The target was the Group-specific protein from Bacillus.

Target sequence: MKENEKNVADKILEQLERRIDLIATKFMNGKSDRLESQKELEGIEGICRDILNTLYPIAEEKTKSINELFMKTSELLRV

Starting nanobody (VHH), numbered sequentially along the chain: EVQLLESGGGEVQPGGSLRLSCAASGFDFSDYYMHWYRQAPGKQREWVSTITDSGVTIYAESVKGRFTISRDNAKNTLYLQMSSLRAEDTAVYYCARTPVGGGSDKVWGQGTLVTVKP

The predicted pose of the binder on its target:
Amino acid sequence: MKENEKNVADKILEQLERRIDLIATKFMNGKSDRLESQKELEGIEGICRDILNTLYPIAEEKTKSINELFMKTSELLRV
Amino acid sequence: EVQLLESGGGEVQPGGSLRLSCAASGFDFSDYYMHWYRQAPGKQREWVSTITDSGVTIYAESVKGRFTISRDNAKNTLYLQMSSLRAEDTAVYYCARTPVGGGSDKVWGQGTLVTVKP
Repeated sequence: MKENEKNVADKILEQLERRIDLIATKFMNGKSDRLESQKELEGIEGICRDILNTLYPIAEEKTKSINELFMKTSELLRV
Repeated sequence: EVQLLESGGGEVQPGGSLRLSCAASGFDFSDYYMHWYRQAPGKQREWVSTITDSGVTIYAESVKGRFTISRDNAKNTLYLQMSSLRAEDTAVYYCARTPVGGGSDKVWGQGTLVTVKP
């Protein structure tokens, strides 16, 4: 039961990670400008904050890793 | 005046490793974001990895876990450690710089060829 919940949480967090990685990839390949990329990242962060807080007790290390990825991506996009 | 010179490319078998270097001159290296890009024959140049002026590293999904970007600001040198190389990693690899805080202007090196032979 608990392991099944963690497997589901890990899959959700993996999809979130791929969405953040895509923002960086599009920006660095010139497919999105800085403002568009910043707005997209901020939008995902706002929507997913409650999800990350909910999943933290179940998948602590992956949630921490995702939060770090948000911070790294935000620094990449800074003006 | 600003120059970026890549080196370390060569032929390697799948699963092998190479370390690329990019020697920088003509600017205050530590103040810039540094990047690796690559261009395979017949394809558009694609982003590989970035290291910021503060040392934060980010990677394209296709190279995460296999490539490591690093910098030595005392030597004005950017590195890319490549491991677990695959045929699809065959490309000319370019280093580039952009201003701290981002900007549209990239300065490129001339590239170094990496060939992964089956």

All structures were predicted, and every binding outcome was computed from the modelled interface rather than measured.

The first candidate carried T52R in CDR2 and G101L in CDR3. In the starting design, which served as the initial reference, binder T52 lay against target E75 and hydrogen-bonded to it, while G101 only grazed target R34, R78 and V79. In short, the pair was predicted to bind far worse. No reliable pose emerged, so new contacts could not be assigned. Arginine may have been too long to replace threonine beside E75 despite its complementary charge, but the effects of the two substitutions could not be separated.

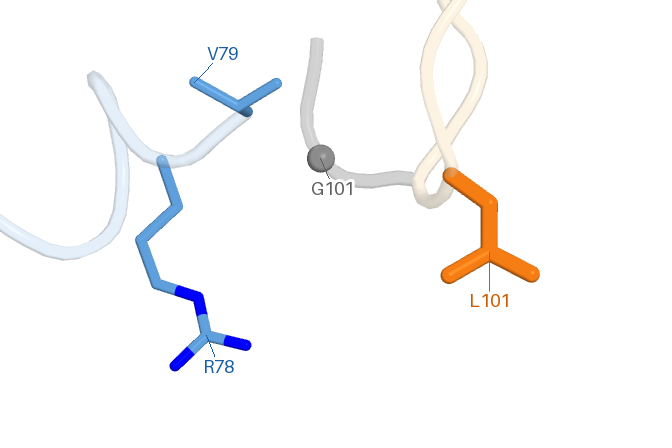
Binder G101L, overlaid on the reference pose near target R78 and V79, with the old residue in gray, the new side chain in orange and target residues in blue. Only one of the repeated predictions is pictured each time, with dashes for its possible hydrogen bonds; the text goes by what most predictions agree on, which may be fewer bonds.

The next candidate placed aromatic residues at the same positions, with T52F replacing the threonine bonded to target E75 and G101W the lightly contacting glycine. Predicted affinity stood far below that of the reference, and the binder could not be placed with confidence. Phenylalanine lacks the hydrogen-bonding hydroxyl, and tryptophan adds bulk while restricting a backbone that glycine leaves flexible. Either could have been responsible.

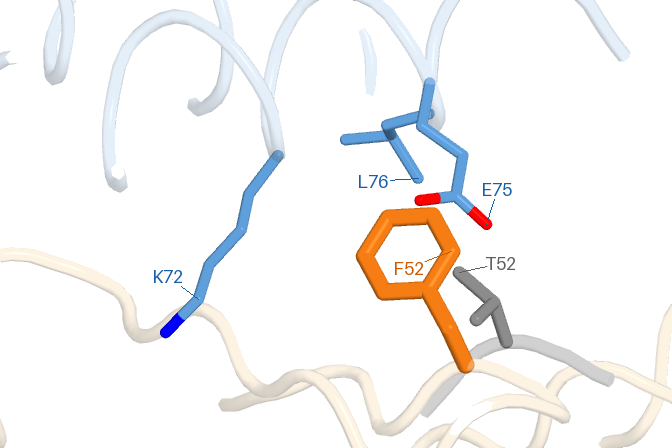
Binder T52F with target K72, E75 and L76.

T50L altered a CDR2 threonine that rested against target L76. Grafting it onto the reference greatly loosened the predicted grip on the target, and no dependable binding geometry was obtained. Although leucine is a natural partner for another leucine, it is larger than threonine, and the space beside L76 was probably too tight for it.

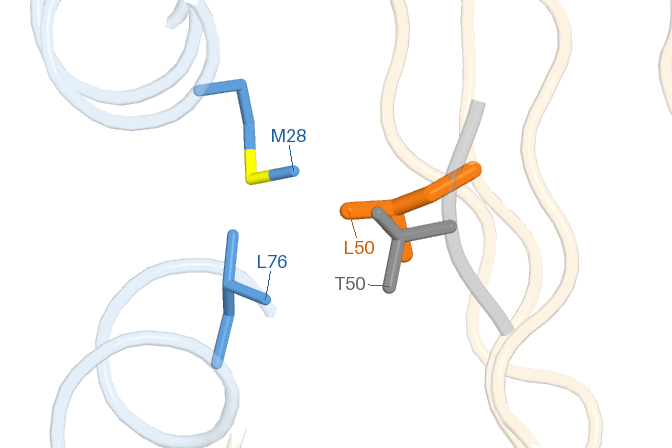
Binder T50L with target M28 and L76.

T52R was then combined with S54Q, replacing CDR2 residues that each hydrogen-bonded to target E75. In this variant, interaction with the target was predicted to be strongly disfavoured. The model gave no trustworthy pose. One reading is that short hydroxyl side chains met the glutamate at a distance that suited the loop, whereas longer, more flexible donors did not, although neither substitution was tested alone.

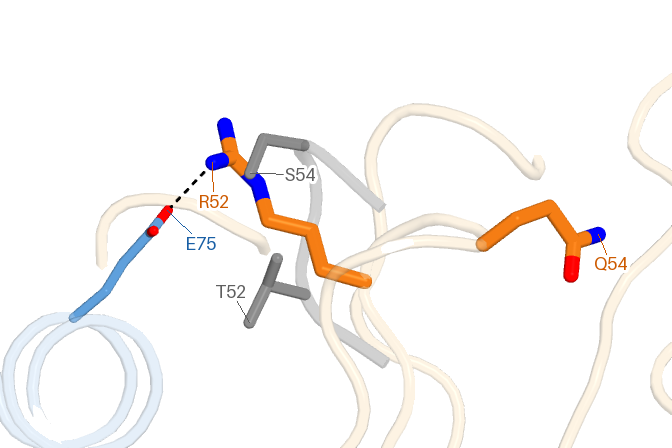
Binder T52R and S54Q with target E75.

Another candidate joined Y33H in CDR1 with V56Q in CDR2. Binder Y33 had hydrogen-bonded to the backbone of target E75 and leaned on L76, and binder V56 had sat against target K72 and E75. The computed call was much weaker binding, with the binder's position left uncertain. Histidine may have fallen short of the backbone that tyrosine reached, and glutamine may have been a poor substitute for the compact nonpolar surface of valine.

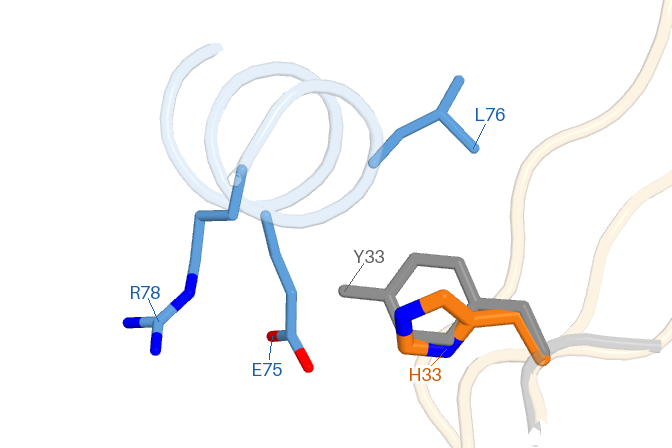
Binder Y33H, overlaid on the reference pose, with target E75, L76 and R78.

T98S and V100D changed two CDR3 residues, neither of which had a persistent contact with the target. The prediction, in brief, was better binding, and this candidate became the reference. Binder S98 still made no consistent contact, but D100 formed a salt bridge with target R34. Placing a carboxylate within reach of that arginine was the likeliest source of the gain, though a contribution from T98S could not be excluded.

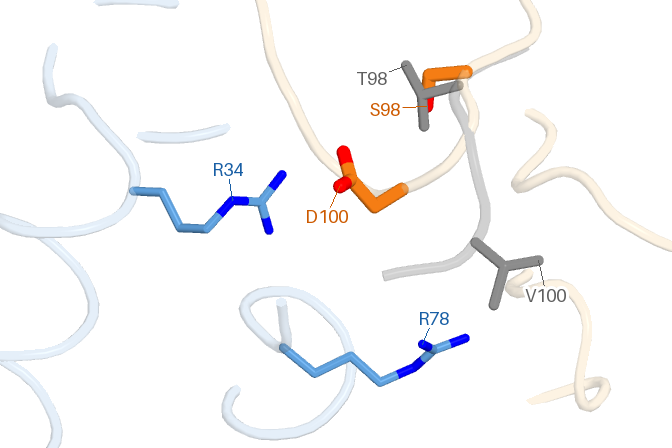
Binder V100D and T98S with target R34 and R78.

Y33V shortened the CDR1 tyrosine, which in this reference made only light contact with target E75 and L76. Modelled affinity fell below that of the reference. Binder V33 just brushed target V79. Elsewhere, binder K64 came to lie against target D21, while the backbone of binder T57 lost a hydrogen bond to target K72. These changes suggested that removing the ring altered how the binder was seated.

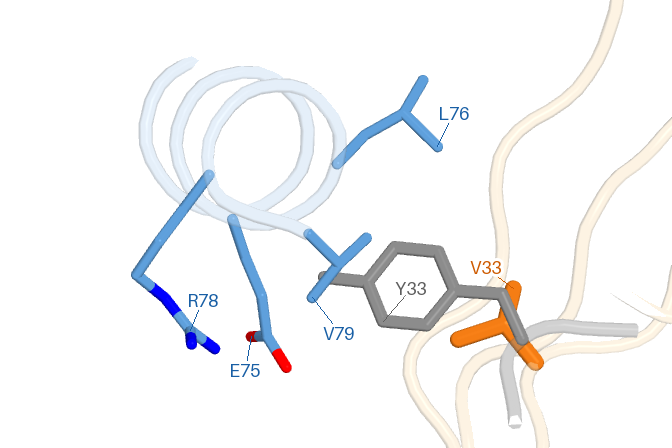
Binder Y33V with target E75, L76, R78 and V79.

H35P replaced a CDR1 histidine that lay against target M28. Introducing it into the reference improved the predicted grip, and it was carried forward with T98S and V100D. Binder P35 kept the contact with M28, and the backbone of binder D100 gained a hydrogen bond to target R34. The small nonpolar ring of proline may have suited methionine better than the polar imidazole did, or its constraint on the backbone may have helped to position CDR3.

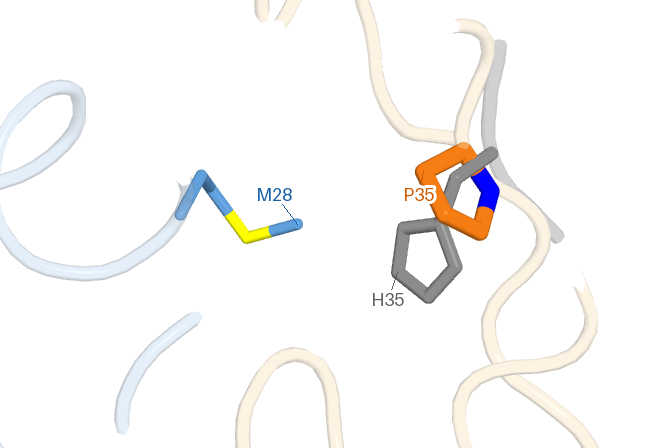
Binder H35P with target M28.

V56D put an aspartate in place of the CDR2 valine that sat against target K72 and E75. With this substitution, the modelled interaction was heavily disfavoured, and no credible pose was found. An aspartate might in principle have paired with K72, but it would also have brought negative charge close to E75 and removed a nonpolar contact with the aliphatic parts of both side chains. Those costs presumably dominated.

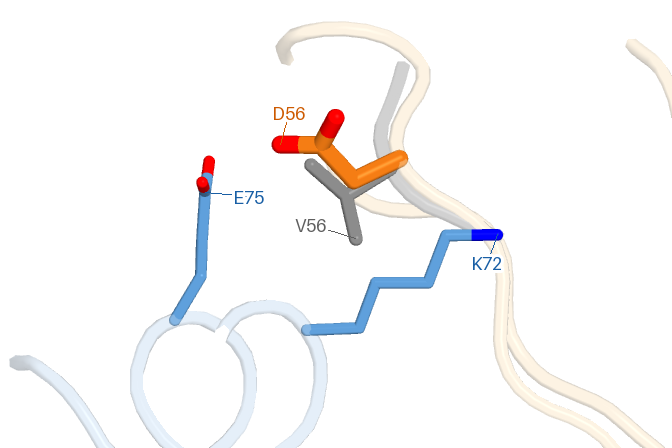
Binder V56D, overlaid on the reference pose, with target K72 and E75.

Y33F was paired with I58S in CDR2. In the reference, binder Y33 hydrogen-bonded to the backbone of target E75 and touched L76, while binder I58 nestled against target T73 and L76. The verdict was far poorer predicted binding. The complex was too uncertain for its contacts to be read. The candidate lacked both the tyrosine hydroxyl and most of the hydrophobic bulk at position 58, and either loss could have explained the result.

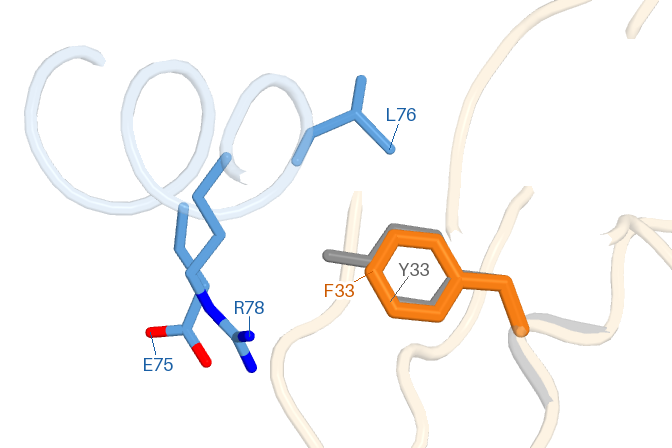
Binder Y33F, overlaid on the reference pose, with target E75, L76 and R78.

K106V exchanged a CDR3 lysine that only skimmed target M28. Put briefly, binding was expected to stay about the same, and the reference was retained. Binder V106 had no lasting contact with the target. The position appeared to be peripheral, with neither the charge nor the length of lysine contributing much.

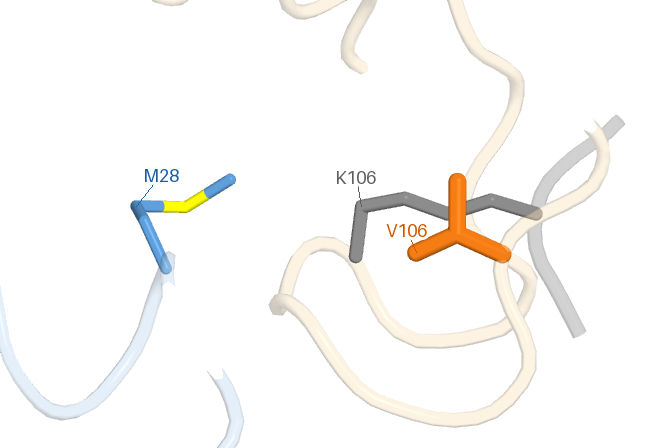
Binder K106V with target M28.

G102L added a side chain to a CDR3 glycine that made glancing contact with target F27 and R34. Computed affinity was lower than that of the reference. Despite the nearby phenylalanine, binder L102 found no stable partner on the target. Glycine may have allowed a loop shape or a close approach that leucine hindered, although the contacts alone did not establish this.

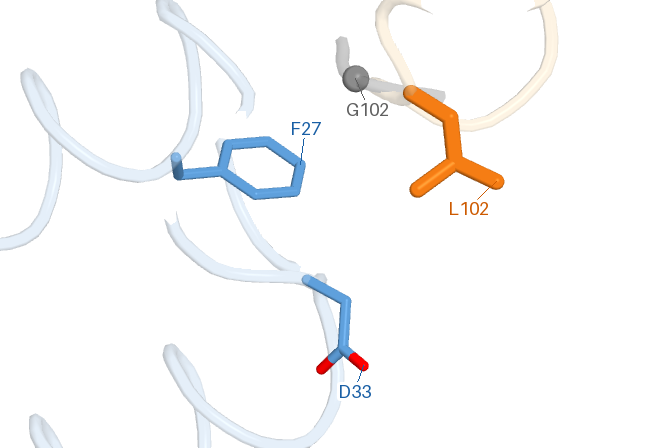
Binder G102L with target F27 and D33.

T57Q changed a CDR2 residue that hydrogen-bonded through its backbone to target K72. Adding it to the reference left the predicted grip essentially unchanged, and it was not kept. Binder Q57 touched K72 only lightly, and the backbone bond from binder D100 to target R34 was lost, but binder I58 gained contact with K72. The losses and the gain may have roughly cancelled.

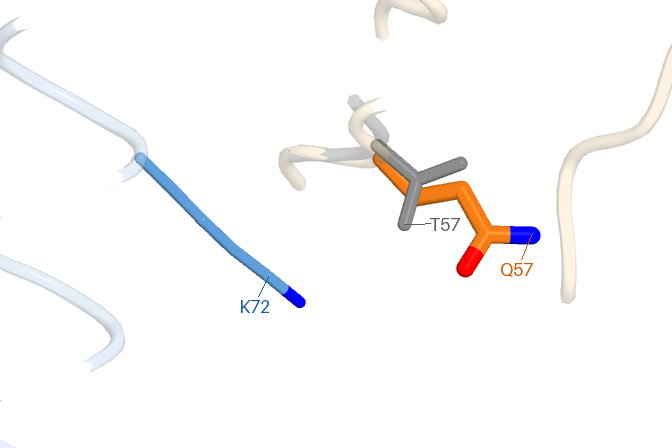
Binder T57Q with target K72.

D53Q neutralised a CDR2 aspartate in marginal contact with target R78. In this candidate, interaction with the target was computed to be disfavoured. Binder Q53 made no regular contact, and the backbone hydrogen bond from binder T57 to target K72 disappeared. The aspartate may have supplied a weak attraction to the arginine or helped to hold the shape of CDR2.

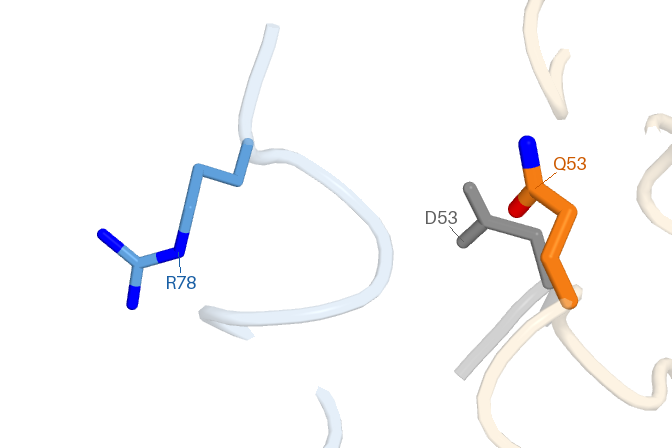
Binder D53Q with target R78.

Y33W and I58Y enlarged two binder residues that met target L76, with Y33 also bonded to the backbone of target E75 and I58 also touching target T73. The call from the prediction was far worse binding. Binder W33 still lay on L76 but lacked the hydrogen bond, while Y58 contacted target K72 and L76 and bonded to the K72 backbone. Meanwhile, binder P35, W47 and T50 lost their contacts with target M28, A24 and L76, respectively. The larger rings probably propped the surfaces apart, gaining local contacts at the expense of the central hydrophobic patch.

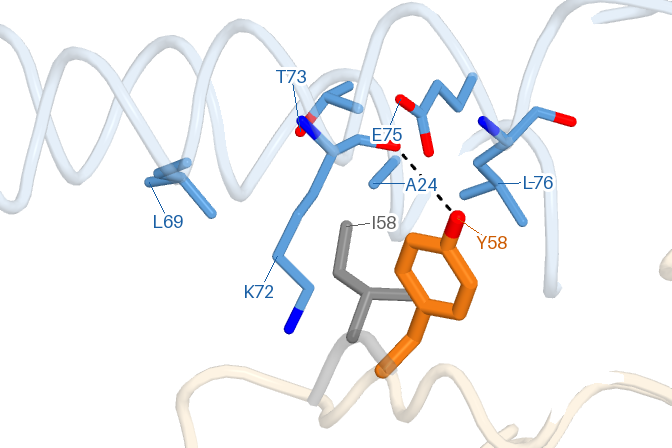
Binder I58Y with target A24, L69, K72, T73, E75 and L76.

V56Y introduced an aromatic ring where the binder's valine met target K72 and E75. In summary, much weaker binding was predicted. Binder Y56 lay against the same target residues, so the contacts did not explain the drop. Together with the aspartate result, it suggested that this site favoured a side chain that was both small and nonpolar.

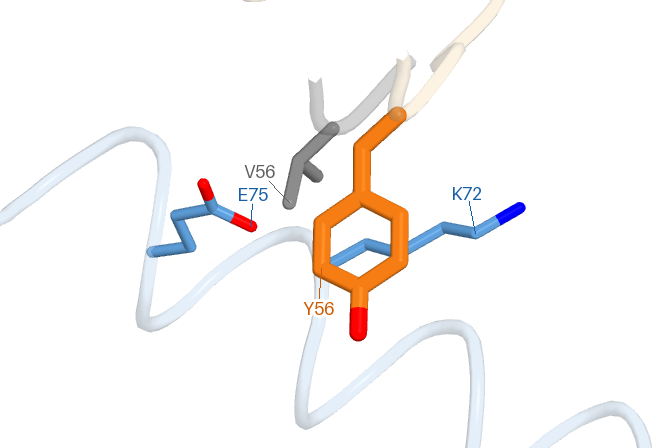
Binder V56Y with target K72 and E75.

S54Q and V56N placed amides in CDR2, replacing the serine that hydrogen-bonded to target E75 and the valine that rested on target K72 and E75. Expected affinity lay far beneath that of the reference, and no convincing arrangement of the complex emerged. The result was consistent with the earlier polar replacements of binder V56 and with the other candidate containing S54Q, but the share due to each substitution remained unknown.

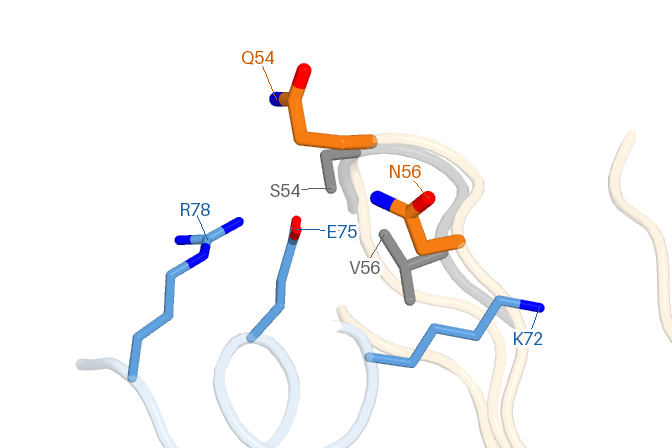
Binder V56N and S54Q, overlaid on the reference pose, with target K72, E75 and R78.

T57Y replaced the CDR2 threonine whose backbone bonded to target K72. Building it into the reference loosened the modelled hold on the target. Binder Y57 preserved that hydrogen bond, and the contacts offered no clear cause. Since glutamine had been tolerated here, the bulk of the rigid ring was a more plausible liability than the loss of threonine itself.

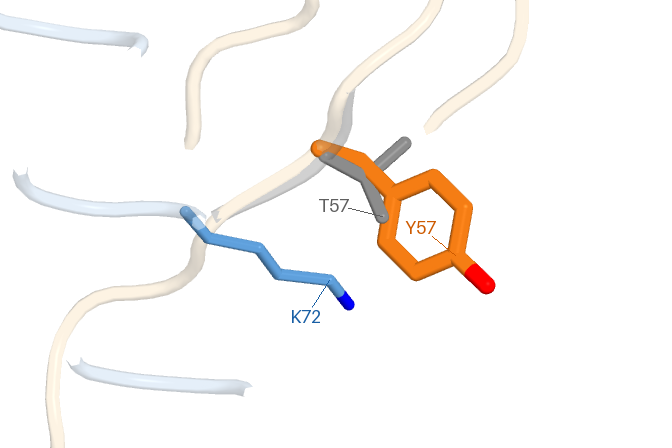
Binder T57Y with target K72.

Y33V was tested again, now in the reference containing P35, where binder Y33 hydrogen-bonded to the backbone of target E75 and lay against L76. In this background, the predicted interaction was strongly disfavoured, and the binder could not be reliably positioned. Valine could supply neither the hydroxyl nor the reach of the ring. The penalty was larger than before, perhaps because the tyrosine was more fully engaged in this reference.

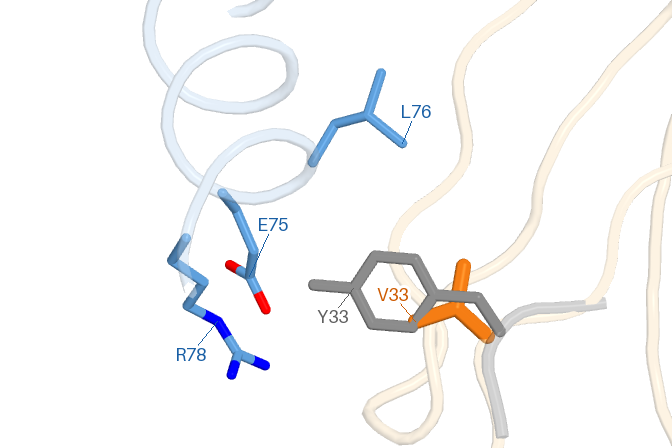
Binder Y33V, overlaid on the pose of the P35-containing reference, with target E75, L76 and R78.

The best design overall carried H35P, T98S and V100D. It was predicted to bind far better than the starting nanobody, with moderate confidence in the modelled interface.

Final sequence: EVQLLESGGGEVQPGGSLRLSCAASGFDFSDYYMPWYRQAPGKQREWVSTITDSGVTIYAESVKGRFTISRDNAKNTLYLQMSSLRAEDTAVYYCARSPDGGGSDKVWGQGTLVTVKP

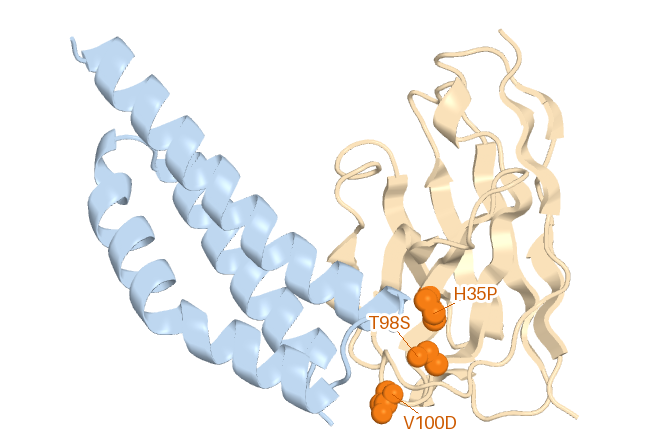
The whole final complex, with the target in pale blue, the binder in pale orange and the side chains introduced by H35P, T98S and V100D as orange spheres.

Taken together, the predictions favoured a binder that fitted closely over target M28 and L76. Binder P35, Y37 and W47 gathered around M28, with proline preferred to histidine at position 35. Framework Y37 also hydrogen-bonded to the M28 backbone, while framework W47 covered target A24 and T25 and bonded through its own backbone to target N29. Target L76 was met by binder Y33, T50 and I58. The preferred residues there were a tyrosine able to reach the backbone of target E75, a small side chain at position 50 and a medium-sized aliphatic one at position 58, although position 58 was only varied together with position 33.

Around this patch, the favoured design kept a compact, nonpolar V56 against target K72 and E75, a short hydroxyl side chain at S54 for target E75, and a backbone bond from T57 to target K72. Complementary charges lay at the edge, with binder E61 paired to target R18 and binder K64 to target E17 and D21, though neither framework position was varied. Aspartate at binder position 100, introduced alongside S98, engaged target R34, first by a salt bridge and in the final model through its backbone.

The predictions argued against added bulk at binder positions 50 and 56, negative charge at 56, an aromatic ring at 57, shortening Y33, and replacing the lightly contacting D53 with glutamine or G102 with leucine. Large residues at binder positions 52 and 101 and amides at 54 and 56 also fared poorly, but were seen only in paired substitutions. On this surface, predicted binding was best served by preserving the close fit of CDR2 and adding a polar contact from a previously unengaged CDR3 position.